# A minibinder interface with Haliscomenobacter Rof

The target, the transcriptional antiterminator Rof from Haliscomenobacter: MHPKQPYKPISCDFYDELEAFATQQKIVLVEFETPEGNMRHCEVRIVNLQTRNKEEFVQLDNGLEVRLDYIHSVDGTLMPDHC

The starting design, a 63-residue minibinder: NLFFLENDKRVRKQRRKLVLLSKFMKSERQVIQVAYRRLERRGFSPEAIIAIINYVLEEFRRQ

The site centred on a Rof helix, with acidic D13, D16 and E19 beside C12 and Y15, followed by uncharged A20, T23 and Q24. Rof loop residues, including I10 and S11, and strand residues N48, L49 and E56 completed it. The binder laid L21 and F24 of helix 2, with loop residue M25, over the uncharged end, while V34, R37, R38, R41 and R42 of helix 3 covered the rest.

All structures and binding outcomes here were computed, not measured. Each trial mutated the best design so far, called the template. Below, target residues are marked as Rof's, and all others belong to the binder.

## The uncharged patch and the arginine face

In trial 1, the binder bearing F24Y was predicted to hold Rof about as well as the template. Tyrosine kept the ring's contact with Rof Q24 and also reached Rof T23, but this brought no clear benefit, and F24 stayed.

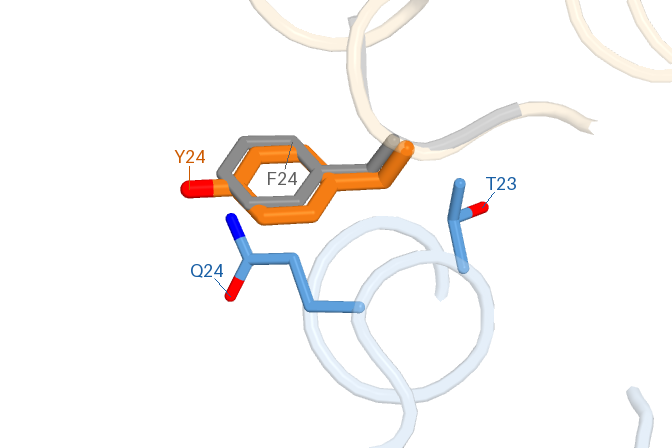
F24Y beside Rof T23 and Q24, with the old side chain gray, the new one orange and target residues blue. In every panel, a dashed line is a polar contact in that particular model; the text goes by what most predictions agree on, which may be fewer bonds.

Trial 2 paired F24H with R41W, and the variant was predicted to bind worse than the template. R41 had hydrogen-bonded to the backbone of Rof I10 and S11, rested against Rof I10 and Y15, and formed a salt bridge with Rof E56. Tryptophan traded all this for contact with Rof C12, whereas H24 lay on Rof T23 and Q24. Position 41 was the likelier cause, though neighbouring contacts also shifted.

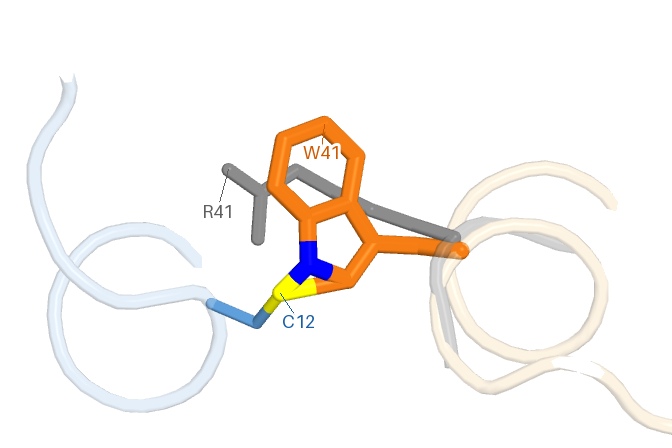
R41W near Rof C12, with the old binder laid onto the new pose.

When trial 3 introduced V34F and R38K, the computed verdict was severe impairment. V34 had leaned on Rof E19, and R38 had paired with Rof D16 and E19. The variant could not be placed reliably, so crowding by the larger phenylalanine was only a guess, and neither mutation could be singled out.

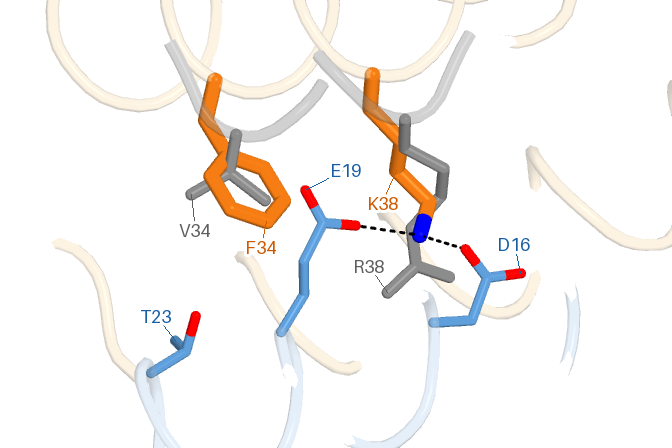
R38K and V34F with Rof D16, E19 and T23.

The binder with R41Y alone, in trial 4, was predicted to underperform the template by a wide margin. No dependable binding geometry emerged. Tyrosine has neither arginine's positive charge nor its several hydrogen-bond donors, so it presumably could not serve both Rof E56 and the nearby loop backbone.

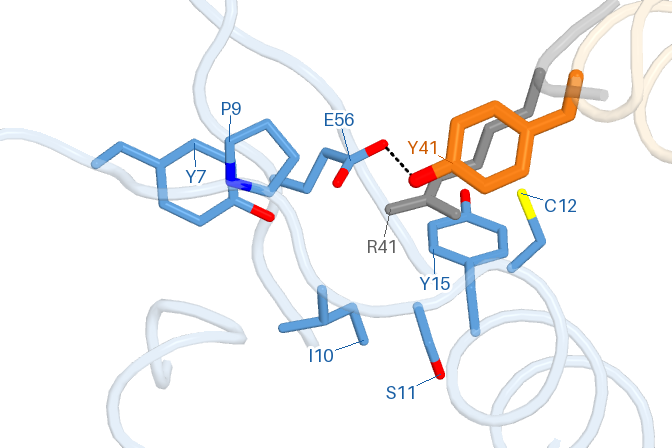
R41Y among Rof Y7, P9, I10, S11, C12, Y15 and E56.

Set against the template, the L21V and R42E variant of trial 5 was a far weaker predicted binder, with no trustworthy pose. L21 had covered Rof A20 and T23, while R42 had lain against Rof C12 and formed salt bridges with Rof D13 and D16. Those aspartates would be expected to repel glutamate, and valine's shorter reach may have added to the loss.

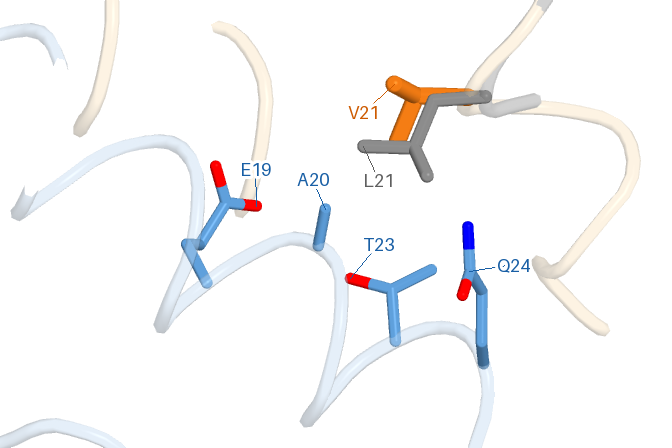
L21V laid onto the earlier pose, near Rof E19, A20, T23 and Q24.

## Helix 3 and its neighbours around Rof D16 and E19

In trial 6, the binder bearing K17R and R38I was predicted to stick better than the template. Position 17 had no lasting target contact before or after. Isoleucine gave up the salt bridges to Rof D16 and E19 but packed against both residues. V34 loosened from Rof E19, and R37 lost its hydrogen bond to the Rof L49 backbone and now paired with Rof E19.

Acidic side chains have carbon stems that a nonpolar residue can cover, and removing an arginine may have eased repulsion along a very positive helix. This trial could not divide the credit, and both mutations were carried forward.

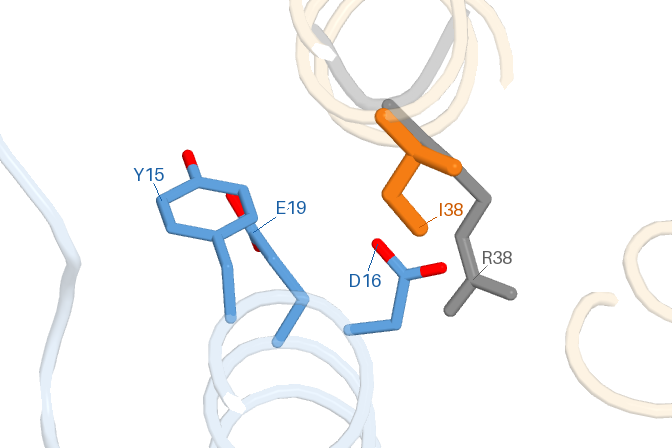
R38I with Rof Y15, D16 and E19.

Relative to the new template, R37S with R41K, in trial 7, was expected to bind far worse. Its placement on Rof was uncertain. Serine could not replace the salt bridge to Rof E19, and lysine, although positive, lacks the flat, branched head with which R41 had engaged the backbone of Rof I10 and S11.

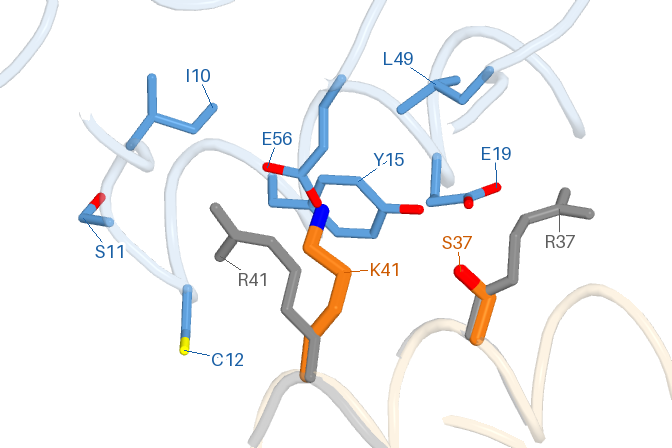
R41K and R37S laid onto the earlier pose, near Rof I10, S11, Y15, E19 and E56.

With R37H and R41Q in trial 8, the modelled verdict was a large impairment. The complex had no well-defined arrangement. Both replacements are polar but shorter than arginine and largely or wholly neutral, which suggested that polarity could not substitute for the salt bridges to Rof E19 and E56.

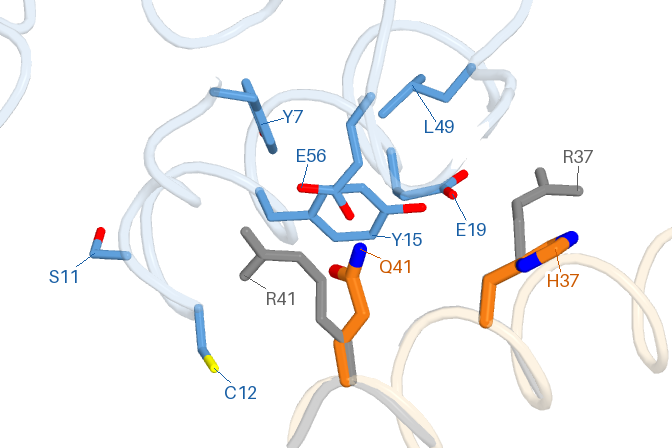
R41Q and R37H laid onto the earlier pose, near Rof S11, Y15, E19 and E56.

The binder with Q14N and L21I, in trial 9, was predicted to fall far short of the template. Q14 had only grazed Rof D16, while L21 had sat on Rof A20 and T23. With no reliable pose, contacts could not explain so large a cost for such mild changes. Isoleucine, like the earlier valine, branches next to the backbone and might fit poorly at 21, but neither was tested alone.

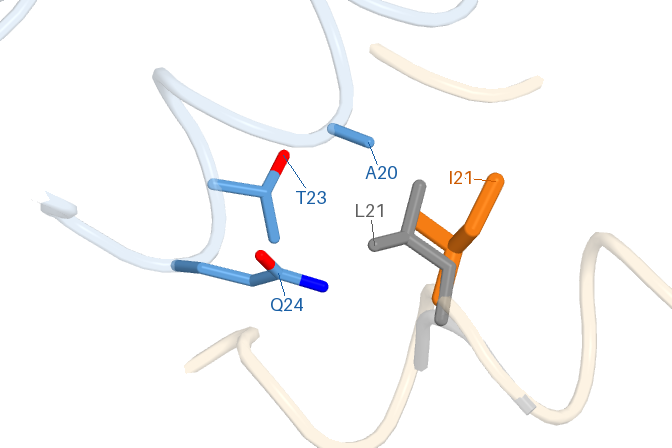
L21I laid onto the earlier pose, beside Rof A20, T23 and Q24.

The R37P and R42S variant of trial 10 was computed to be a much weaker binder than the template, and it found no convincing position on Rof. It removed the arginines that had paired with Rof D13, D16 and E19. Proline, which cannot donate a backbone hydrogen bond, may also have distorted helix 3.

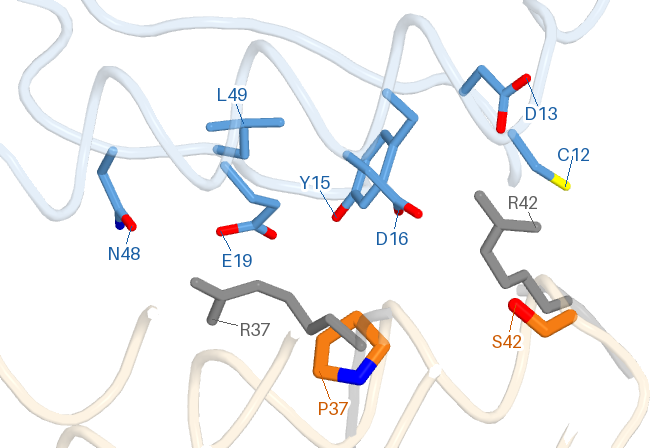
R42S and R37P laid onto the earlier pose, near Rof C12, D13, D16 and E19.

In trial 11, the binder bearing V34N and R37N was expected to hold Rof far less well than the template. V34 had lightly brushed Rof E19 and T23, so losing the salt bridge from R37 to Rof E19 seemed the greater change. Asparagine is also a poor helix former, but the pose was too uncertain to weigh these explanations.

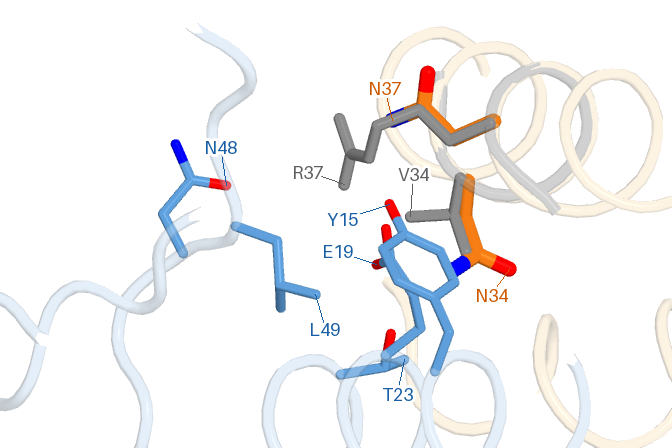
R37N and V34N laid onto the earlier pose, near Rof Y15, E19, T23, N48 and L49.

## Helix 2 along the Rof helix

Trial 12 made F24Y again, and the variant was predicted to bind better than the template. The ring rested on Rof Q24 as before, while elsewhere R17 gained a salt bridge to Rof D16. Since the same mutation had been neutral in trial 1, its value apparently depended on K17R, R38I or both, perhaps through a small shift in how helix 2 sat. Y24 joined the template.

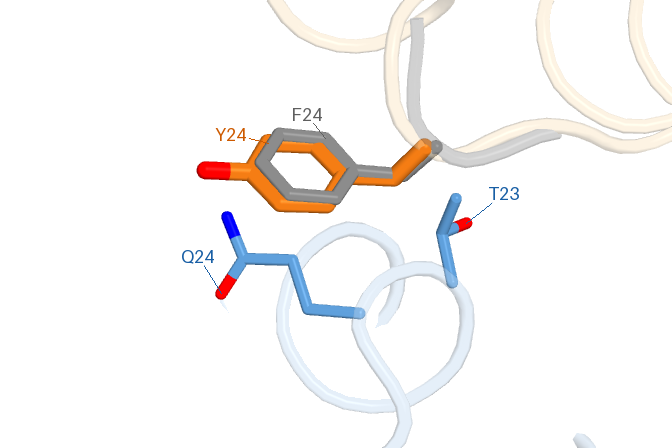
F24Y beside Rof T23 and Q24.

When trial 13 introduced Q14R, the predicted verdict was essentially no change. R14 turned a glancing contact with Rof D16 into a salt bridge, but R17 lost its own bridge to that residue. One arginine seemed simply to have replaced the other, and Q14 stayed.

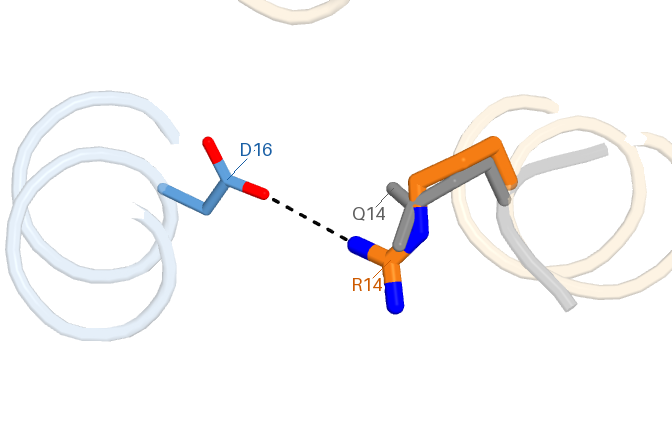
Q14R beside Rof D16.

## The acidic patch and the supporting helices

The binder with R42A, in trial 14, was predicted to underperform the template badly. Alanine lost the salt bridges to Rof D13 and D16 and scarcely reached Rof C12. A new hydrogen bond from Q14 to Rof D16 did not compensate. This single mutation gave the clearest evidence for a long, positive side chain at 42.

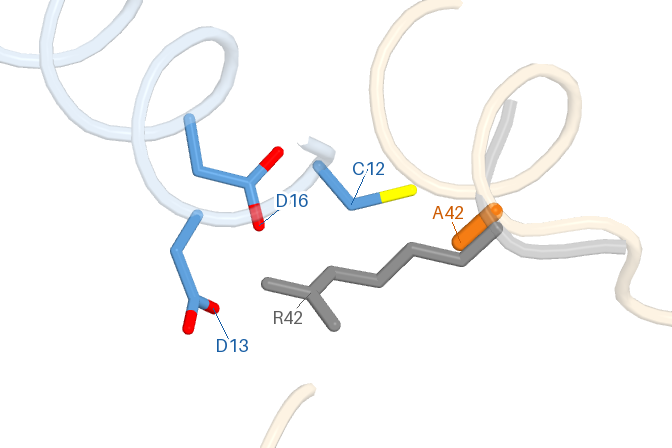
R42A with Rof C12, D13 and D16.

Set against the template, the R17N and R42N variant of trial 15 was modelled as a weaker binder. The salt bridges from both positions disappeared, and I38 came away from Rof D16. N42 still met Rof C12 and, like Q14, hydrogen-bonded to Rof D16, which may explain why the loss was milder than with alanine.

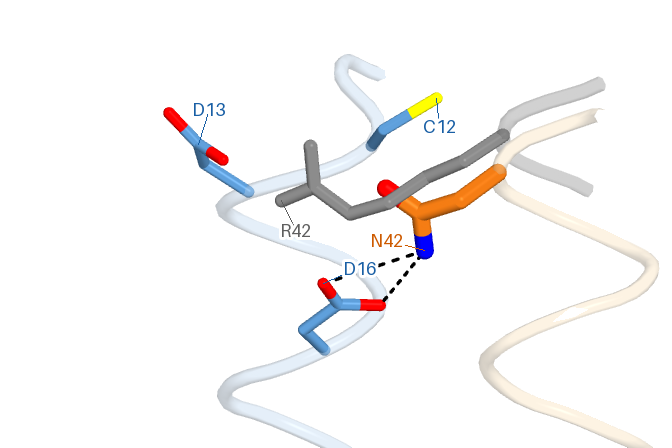
R42N with Rof C12, D13 and D16.

In trial 16, the binder bearing V34I and I38R was predicted to stick far worse than the template. Yet I34 packed against Rof E19 and T23, R38 recovered its bridges to Rof D16 and E19, and R37 regained the Rof L49 backbone. Only M25's contact with Rof T23 was lost elsewhere, so the contacts explained the result poorly. It agreed with trial 6 in favouring isoleucine at 38, although extra bulk at 34 could also have been responsible.

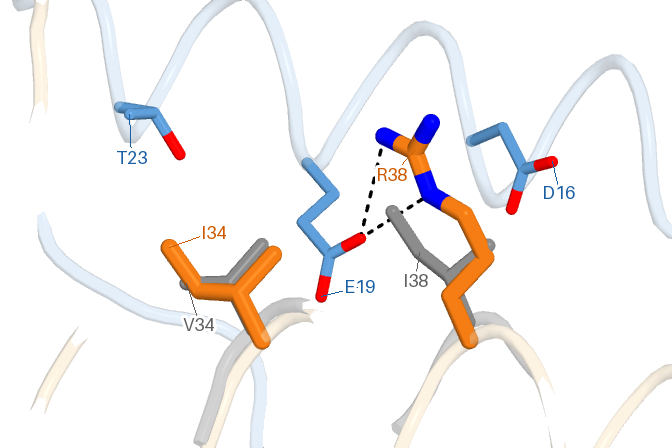
I38R and V34I with Rof D16, E19 and T23.

Relative to the template, Y24T with R37H, in trial 17, was computed to bind much worse. The binder adopted a different pose, in which T24 had left Rof Q24 and just skimmed Rof E17, and H37 lay on Rof T23 with no bridge to Rof E19. The ring, the arginine or both may have been holding the original orientation.

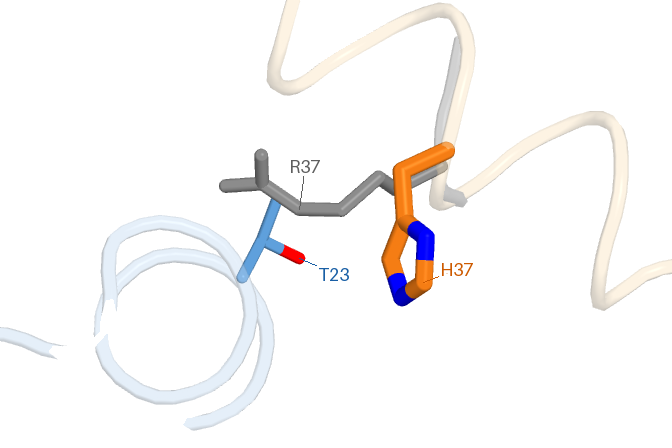
R37H near Rof T23, with the old binder laid onto the new pose.

With S22L and V56M in trial 18, the computed verdict was improvement. Neither position, in helices 2 and 4 respectively, touched Rof consistently before or after, and L21 lost contact with Rof T23, so the interface did not explain the gain. Leucine and methionine favour helices more than serine and valine do, and might have steadied the fold. Both entered the template.

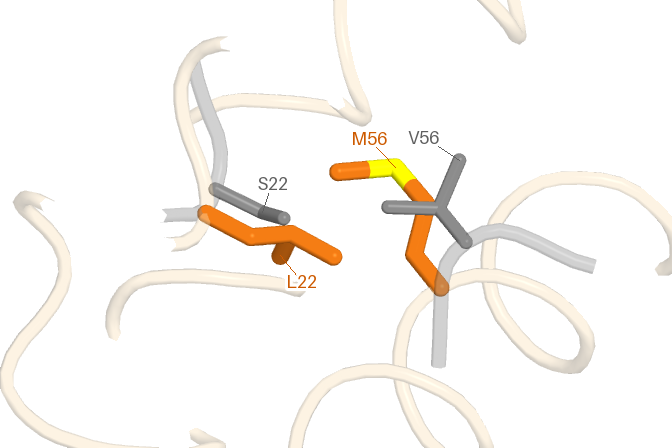
S22L and V56M, with no Rof residue close enough to be drawn.

The binder with R42A and E47D, in trial 19, was predicted to trail that template by a wide margin. Position 47 in helix 4 had no persistent contact with Rof in either form. Alanine again forfeited the bridges to Rof D13 and D16 and hardly met Rof C12, so trial 14 pointed to R42A as the likely cause.

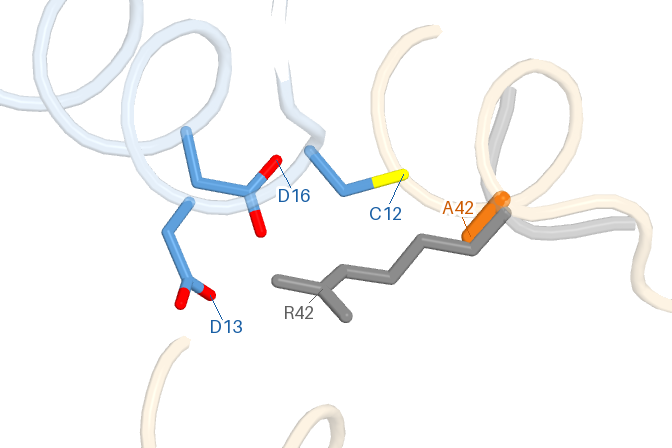
R42A beside Rof C12, D13 and D16.

## The interface as a whole

The best design came from trial 18 and carried K17R, S22L, F24Y, R38I and V56M. It was predicted to bind far better than the start, with a confidently modelled interface.

Its sequence: NLFFLENDKRVRKQRRRLVLLLKYMKSERQVIQVAYRILERRGFSPEAIIAIINYMLEEFRRQ

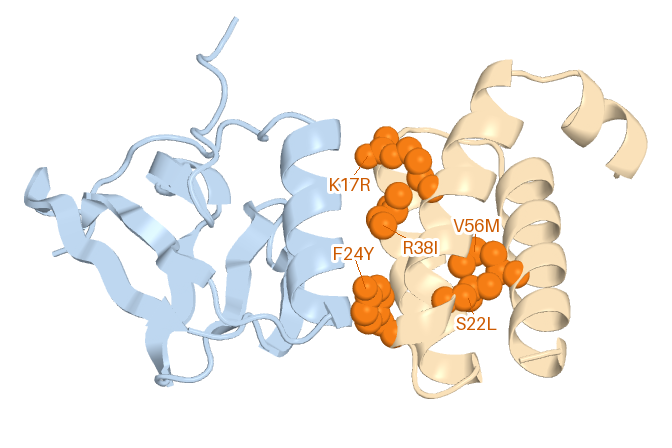
The final complex, with Rof pale blue, the binder pale orange and side chains that differ from the start as orange spheres.

The predictions favoured three arginines on helix 3: R41 for the backbone of Rof I10 and S11 and for Rof Y15 and E56, R42 for Rof C12, D13 and D16, and R37 for Rof E19. Single mutations supported R41 and R42, whereas R37 was only changed alongside other residues. Among these arginines, the better designs had nonpolar I38 against Rof D16 and E19, with a small valine kept at 34.

On helix 2 and the following loop, the favoured arrangement put R17 and Q14 at Rof D16, leucine at 21 on Rof A20, tyrosine at 24 over Rof T23 and Q24, and methionine at 25 on Rof T23. Away from the interface, L22 and M56 were predicted to help when introduced together.

The predictions disfavoured aromatic residues at 41 and short or acidic ones at 42. Less certainly, they disfavoured replacing R37, using valine or isoleucine at 21, and adding bulk at 34. Although the site was acidic, further arginines aimed at Rof D16 brought no predicted gain, so the placement of positive charge appeared to matter more than its amount.